UreE is a urease accessory protein from Staphylococcus that helps deliver nickel to urease. The sequence used here may cover only one of its domains.

Target: MIVEEIQGNIANLSNSEKQKHVEKVYLENSDLVKRIQRVVTDHGTEIGIRLKQPIDLQYGDILYADDHNMIIVDVNSEDLLVIQPRTLQEMGI

The site spans β-strands and adjoining loops, where hydrophobic residues lie among arginines, lysines and a few acids. It faces a 94-residue minibinder.

Starting binder: NNSNYELGSVTVDGVEMEYMIDPDDPDEIVASFELDGVLISLDIVYNDDGTVSIEIIYKHNGVLVTFEIIIPRVSLREALRAALRAAREALDNQ

Folding the sequences together gives this model.
């Protein structure tokens, strides 16, 4: 599958438009600026991202959508959330 | 419909570049490389008139810069070389 443009963002969808089976592409923050990259969804679907527009990817971007399925971008930020709460507690401030 | 793509890499003047070709649109190549910490994106089009159009796209200090060069028909490698020279000149004039 090749993706050449972003179809929208889940933040702008109605509830009925969100009623689909969701596959996710998990990207690192450093991957968001890439115009070309090969990625694999959490369901094993390989996608060639080939963006012609000078845009960055962001959380919730829709890479593919049909009547029953969509593929969206998610961002690995789990480590950042864990570091911030524990660092404050450990510092005893 | 089985949509395959070609993802390739090439080194031009010591710069590693990636490019992607859609087999359903073989005359348009999207490429990227890094130059001095700046990600350069290219949209390369092989036109019917025998020219090659190259759009060069990057961000400098959060500001989007885009410009186009048009050259005679050359190989992809030589088109990438022309894009690298143009990008290098553009960054030097920033």
């Amino acid at each position: 599958m090749i993706v050449e443009e972003i179809q929208g963002n889940i933040a702008n969808l109605s509830n009925s438009e969100k009623q689909k089976h969701v596959e996710k592409v998990y990207l690192e923050n450093s991957d968001l600026v890439k115009r070309i990259q090969r990625v694999v969804t959490d369901h094993g679907t390989e996608i060639g991202i080939r963006l012609k527009q000078p845009i960055d990817l962001q959380y919730g971007d829709i890479l593919y959508a049909d009547d029953h399925n969509m593929i969206i971008v998610d961002v690995n930020s789990e480590d950042l959330l864990v570091i911030q709460p524990r660092t404050l507690q450990e510092m005893g401030i | 419909n089985n949509s395959n793509y070609e993802l390739g890499s090439v080194t031009v003047d010591g710069v590693e570049m990636e490019y992607m070709i859609d087999p359903d649109d073989p005359d348009e190549i999207v490429a990227s490389f890094e130059l001095d910490g700046v990600l350069i994106s290219l949209d390369i089009v092989y036109n019917d008139d025998g020219t090659v159009s190259i759009e060069i796209i990057y961000k400098h200090n959060g500001v989007l810069v885009t410009f186009e060069i048009i050259i005679p028909r050359v190989s992809l490698r030589e088109a990438l070389r022309a894009a690298l020279r143009a990008a290098r000149e553009a960054l030097d004039n920033q």

All structures and binding effects here are computed rather than measured, and may be mistaken. Each design modifies the running best, initially the starting binder, and is compared with it.

## Design 1: Three aromatics

Y5W + D25F + L39W is predicted to weaken binding. The binder's loop residue Tyr5 lies against target Ile2, Arg38, Ile47 and Gly48 and hydrogen-bonds to Glu46. Tryptophan may fit there poorly, while phenylalanine cannot keep binder Asp25's salt bridge to target Lys52. No reliable pose emerges, so both explanations are inferences.

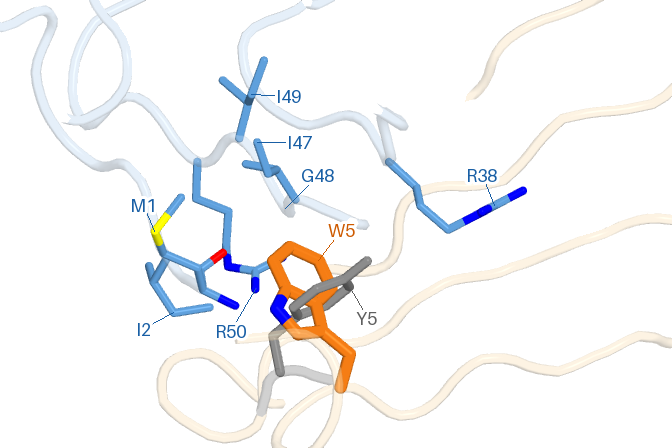
Y5W near target Ile2, Arg38 and Gly48, with the old side chain gray, the new one orange and target residues blue. In every panel, a dashed line is a polar contact in that particular model; the text follows the consensus of the predictions, so the two can differ.

## Design 2: Larger hydrophobes

S3L + V30L + I57F leaves predicted binding about the same. In the binder's third strand, Leu30 keeps valine's contacts with target Ile36 and Arg50 and adds Lys52. Position 3 loses its backbone hydrogen bond to target Met1, and Phe57 meets target Pro54 as isoleucine did. Gains and losses may cancel, and the changes are not kept.

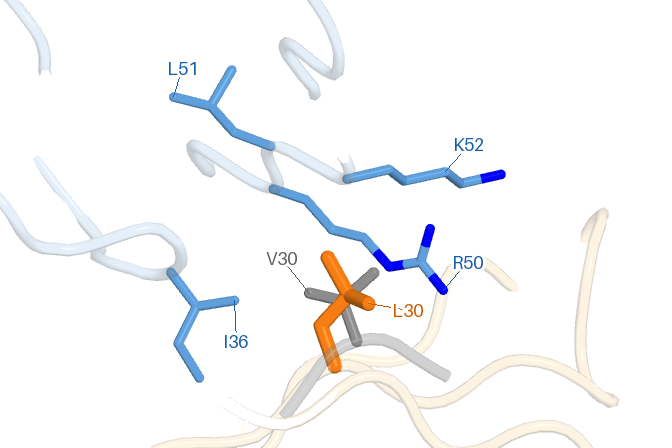
V30L beside target Ile36, Arg50, Leu51 and Lys52.

## Design 3: Strands two and three

With E18H + E28P + I29E, the binder is predicted to bind much more weakly. Its Glu28 forms a salt bridge with target Lys52 and a backbone hydrogen bond to Arg50. Proline removes the charge and may distort the strand, though the new arrangement is too uncertain to tell.

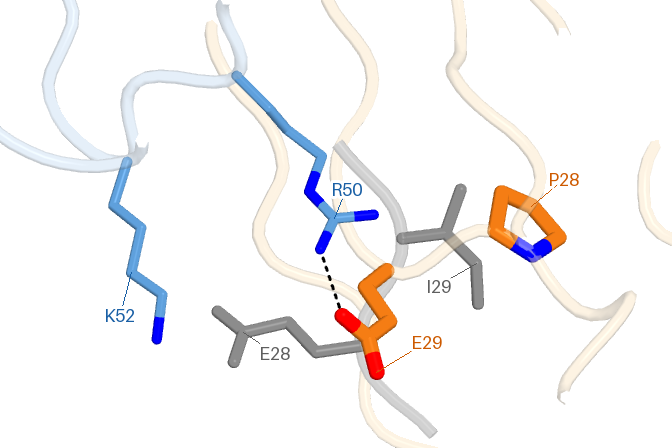
I29E and E28P near target Arg50 and Lys52.

## Design 4: Branched side chains

M20I + A31V + L64I is predicted to bind more weakly, with no dependable pose. In the binder's second strand, Met20 stretches across target Ile36, Gly48, Ile49 and Arg50. Shorter, branched isoleucine may not follow that surface, but the other changes could also contribute.

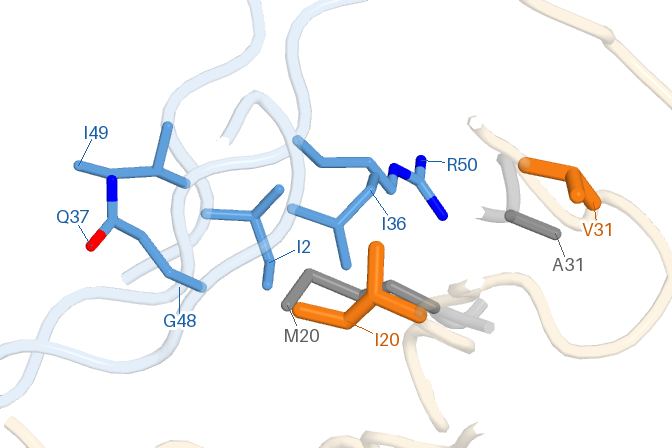
M20I and A31V by target Ile36, Gly48, Ile49 and Arg50.

## Design 5: Two loops and a strand

A large weakening of binding is predicted for Y5G + D25N + L39M. Glycine strips away the binder's Tyr5 ring, and neutral asparagine cannot form a salt bridge with target Lys52. Either could matter, and the docking is too uncertain to place Met39.

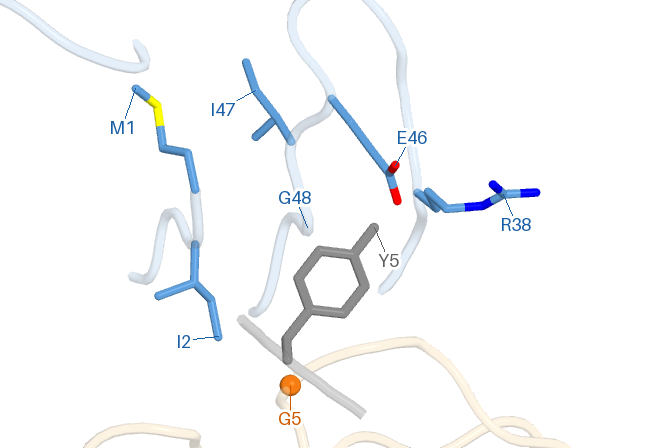
Y5G, laid onto the earlier pose, near target Ile2, Arg38 and Glu46.

## Design 6: Aspartate at position 5

Y5D alone is predicted to weaken binding sharply, leaving no credible pose. Aspartate might seem to suit target Arg38, but it offers little nonpolar surface to Ile2 and Ile47 and would bring negative charge near Glu46.

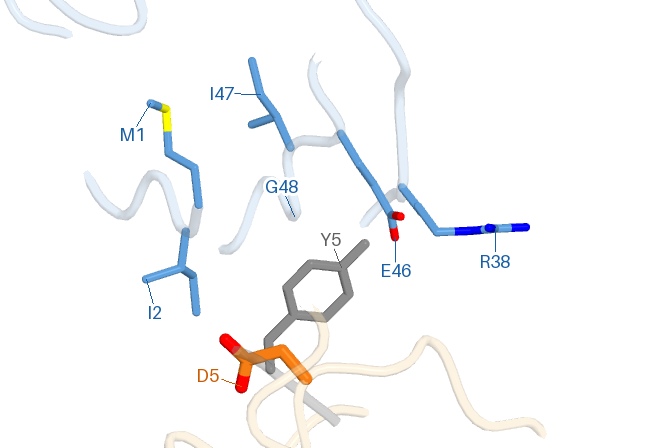
Y5D, laid onto the earlier pose, among target Ile2, Arg38, Glu46 and Ile47.

## Design 7: Three neighboring strands

M20Q + A31Y + D43N is predicted to bind far more weakly, and its placement is unresolved. Glutamine puts a polar amide where binder Met20 covers target Ile36 and Ile49. Binder Ala31 and Asp43 only graze the target, although a bulky tyrosine could disturb the binder's own fold.

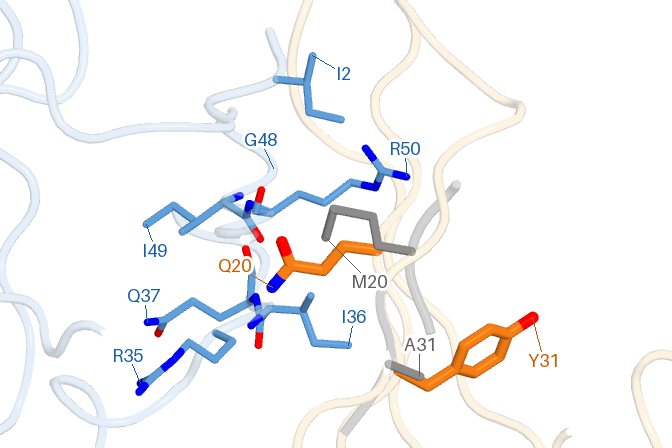
M20Q and A31Y, laid onto the earlier pose, near target Ile36, Ile49 and Arg50.

## Design 8: Positions 5, 22 and 41

For Y5I + D22E + S41A, predicted binding is much weaker and the pose unreliable. Isoleucine lacks the ring and hydroxyl of binder Tyr5. Glutamate preserves the negative charge that binder Asp22 holds near target Glu4, and alanine trims the serine touching target Arg35.

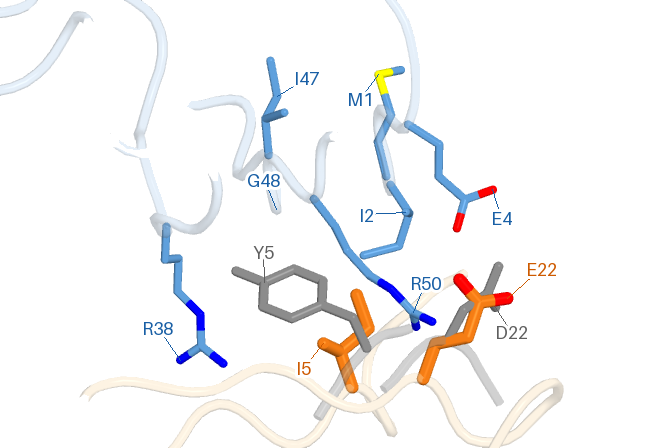
Y5I and D22E near target Ile2, Glu4 and Arg38.

## Design 9: Positions 5, 20 and 32

Y5T + M20I + S32K is predicted to weaken binding greatly. Two broadly contacting binder residues shorten at once, and Lys32 adds positive charge facing an already basic surface. Without a trustworthy pose, these effects cannot be separated.

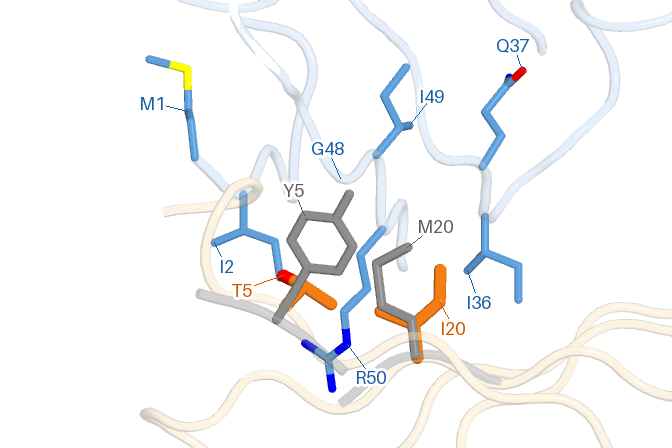
Y5T and M20I, laid onto the earlier pose, by target Ile2, Ile36 and Gly48.

## Design 10: Three polar substitutions

The binder carrying Y5N + I21Q + V30E is predicted to bind more weakly. Glutamate could in principle pair with target Arg50, but it replaces a valine that also covers Ile36. Together with the missing tyrosine ring, this probably sacrifices nonpolar contact. No firm pose is found.

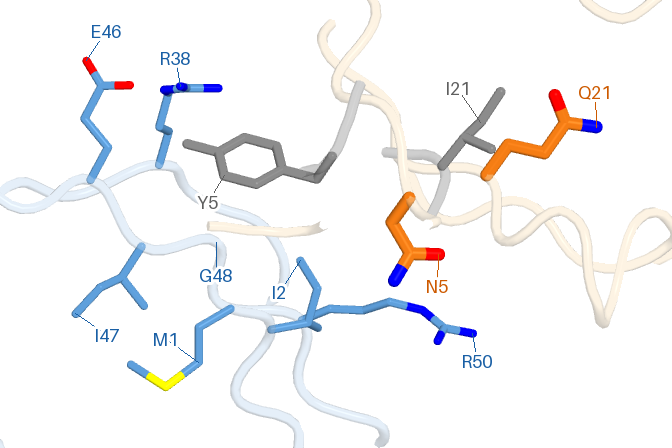
Y5N and I21Q near target Ile2, Arg38 and Arg50.

## Design 11: Three acidic positions

E18Q + D22H + E28H is predicted to bind much more weakly, with uncertain docking. Replacing binder Asp22 should ease repulsion from target Glu4, but replacing Glu28 forfeits a salt bridge to Lys52. Losing three acids may also reduce attraction to this basic site.

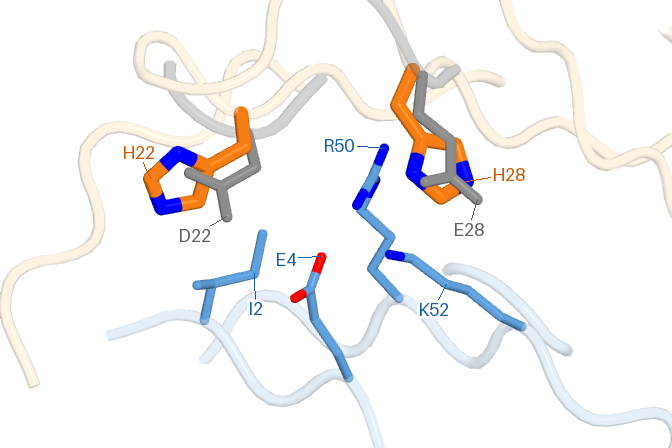
E28H and D22H, laid onto the earlier pose, near target Glu4, Arg50 and Lys52.

## Design 12: Leucine at position 5

On its own, Y5L is predicted to weaken binding severely, and no convincing pose remains. Leucine is hydrophobic but cannot hydrogen-bond to target Glu46 through its side chain or lay a flat face over Gly48. Since aspartate also fares badly, tyrosine's shape and hydroxyl probably matter beyond simple polarity.

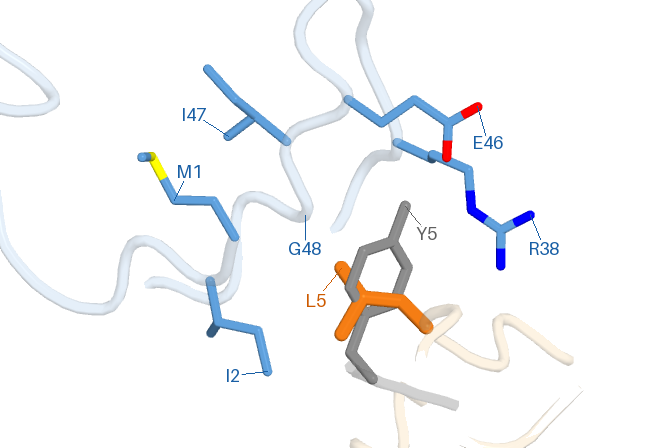
Y5L among target Ile2, Arg38, Glu46 and Gly48.

## Design 13: Leucine at position 30

V30L alone is predicted to strengthen binding, and becomes the running best. Leucine retains target Ile36 and Arg50 while reaching Leu51 and Lys52. Its extra carbon plausibly fills space beside the nonpolar stems of the basic residues. In design 2, the accompanying changes apparently offset this benefit.

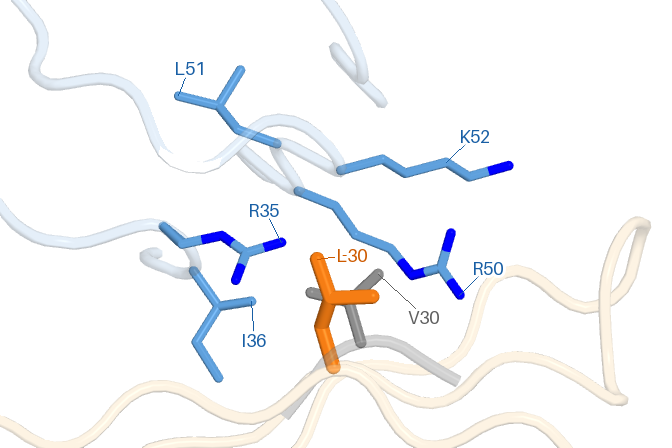
V30L against target Ile36, Arg50, Leu51 and Lys52.

## Design 14: Positions 3, 4 and 32

S3N + N4D + S32Q is predicted to bind more tightly, and all three changes carry forward. Binder Ser32 merely brushes target Ile36, whereas the longer glutamine rests against Lys34 and Ile36 and hydrogen-bonds to the Ile36 backbone. Binder Asn3 and Asp4 make little or no contact, so Gln32 is the likeliest contributor, though it is not tested alone.

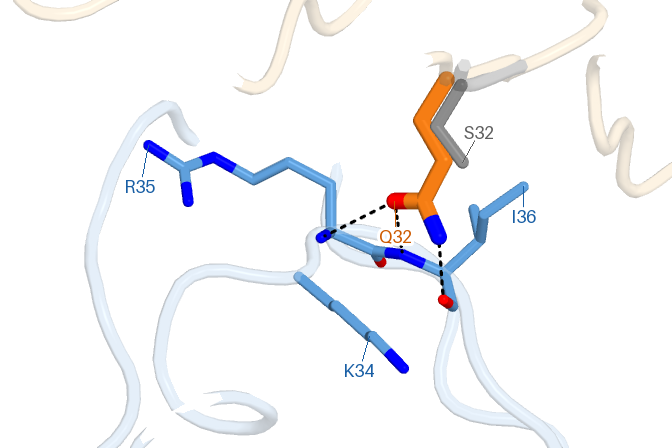
S32Q beside target Lys34, Arg35 and Ile36.

## Design 15: Positions 20, 28 and 32

M20L + E28L + Q32Y is predicted to weaken binding substantially, and the pose becomes uncertain. The binder gives up methionine's reach, the acid paired with target Lys52 and the amide bonded to the target's Ile36 backbone. Added hydrophobicity seems a poor substitute for these specific matches.

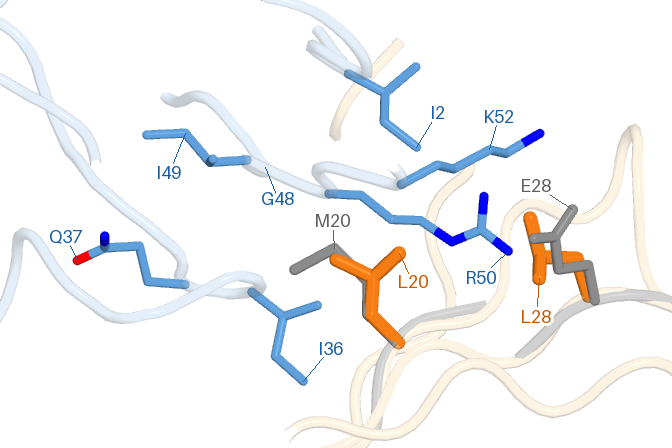
M20L and E28L, laid onto the earlier pose, near target Ile36, Arg50 and Lys52.

## Design 16: Positions 2, 29 and 31

With N2K + I29L + A31T, predicted binding is far weaker and no pose is well supported. Binder Asn2 pairs with target Met1 through backbone atoms, which lysine also has, and positions 29 and 31 hardly meet the target. The contacts do not explain this result.

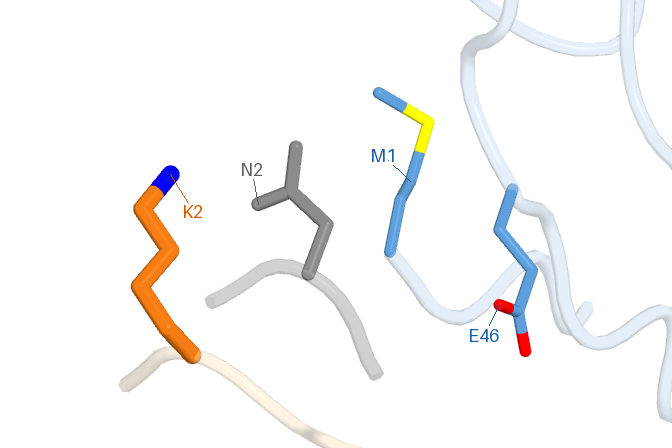
N2K, laid onto the earlier pose, near target Met1 and Glu46.

## Design 17: Positions 5, 32 and 39

Y5K + Q32A + L39F is predicted to bind much more weakly, without a settled pose. Binder Tyr5 by now hydrogen-bonds to both target Arg38 and Glu46, and lysine could repel the former. Alanine also removes binder Gln32's hydrogen bond, while phenylalanine adds bulk near target Val33.

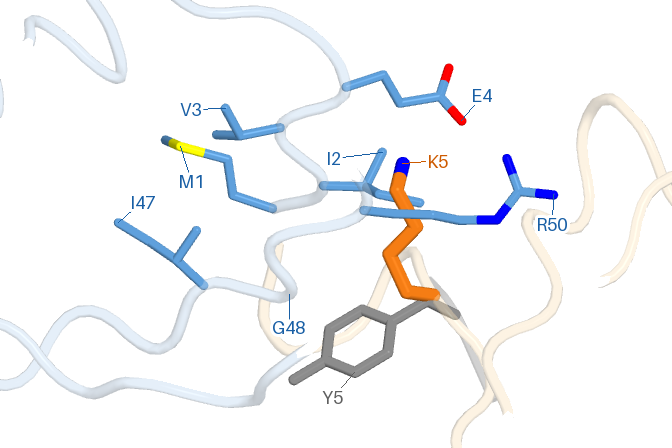
Y5K near target Ile2, Glu4, Ile47 and Gly48.

## Design 18: Positions 20, 57 and 64

M20Q + I57V + L64Q is predicted to weaken binding greatly. Binder Gln20 still touches target Ile36 and hydrogen-bonds to Arg50, but loses Gln37, Gly48 and Ile49. Binder Val57 keeps contact with target Pro54, while Gln64 only skims it. Binder Asp22 gains salt bridges to target Arg50 and Lys52, which apparently cannot repay the lost packing.

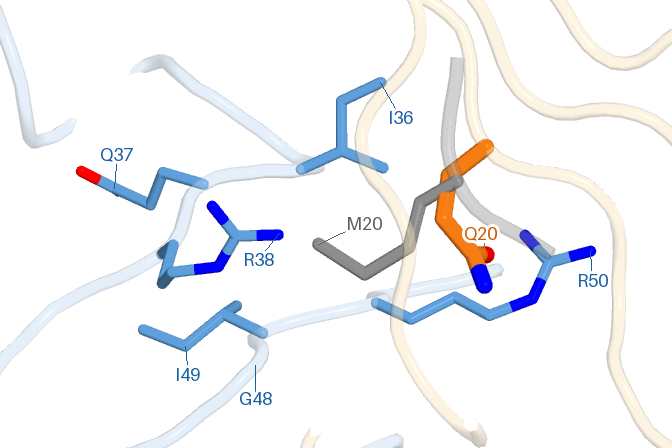
M20Q by target Ile36, Gly48, Ile49 and Arg50.

## Design 19: Positions 21, 39 and 41

I21P + L39M + S41Y is predicted to strengthen binding, and all three changes are kept. In the binder's fourth strand, Ser41 scarcely reaches target Arg35, but tyrosine lies against Val33 and Arg35 and hydrogen-bonds to the Val33 backbone. Binder Pro21 gains a backbone hydrogen bond to target Arg50, while Met39 keeps Val33 and loses Lys34. Contacts also shift around binder Tyr5, Leu7 and Met20, so no single change can claim the gain.

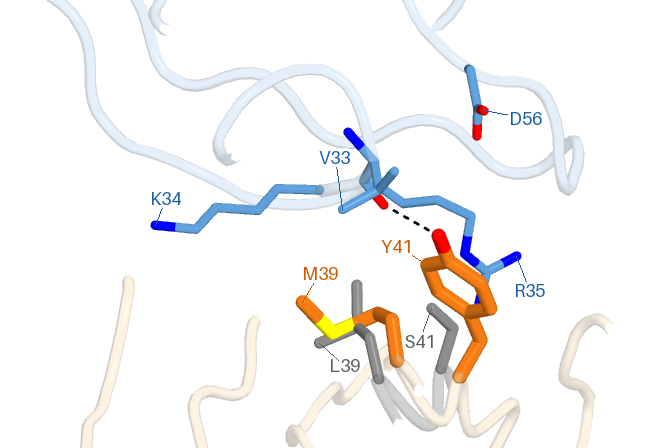
S41Y and L39M near target Val33, Lys34 and Arg35.

## What the target wants

The best design overall combines S3N + N4D + I21P + V30L + S32Q + L39M + S41Y. It is predicted to bind far more tightly than the starting binder, with a confidently modelled interface.

Final binder: NNNDYELGSVTVDGVEMEYMPDPDDPDEILAQFELDGVMIYLDIVYNDDGTVSIEIIYKHNGVLVTFEIIIPRVSLREALRAALRAAREALDNQ

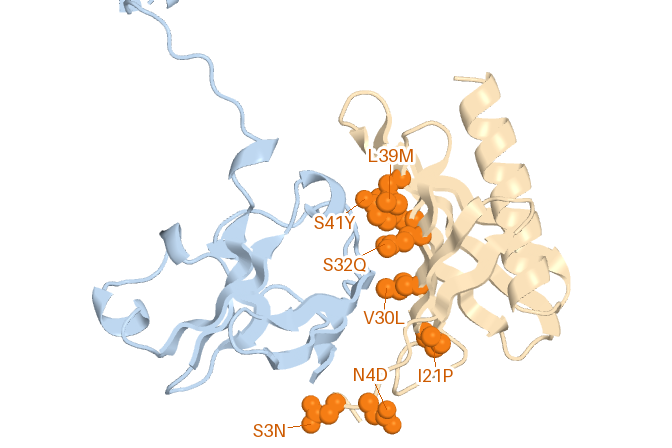
The final complex, with the target pale blue, the binder pale orange and side chains that differ from the start as orange spheres.

The predictions favor tyrosine at binder position 5, where it finally covers target Ile2 and Gly48 and hydrogen-bonds to Arg38 and the Gly48 backbone. Around target Ile36 and Arg50, they favor flexible methionine at 20 and leucine at 30. The Leu30 preference is shown in isolation, whereas Met20 is only ever replaced alongside other changes.

Near the target's Val33 to Ile36 stretch, the favored designs use side chains long enough to both pack and hydrogen-bond to backbone, namely Gln32 and Tyr41. Binder Leu7, Met39, Ile57 and Leu64 supply further nonpolar contact, and the backbone at 20, 21 and 28 engages target Arg50. Binder Asp43 and Lys59 form salt bridges with target Arg35 and Asp56.

The predictions argue against replacing Tyr5, shortening Met20, trading nonpolar contact for polar groups, or stripping several acids from the face that meets this basic site.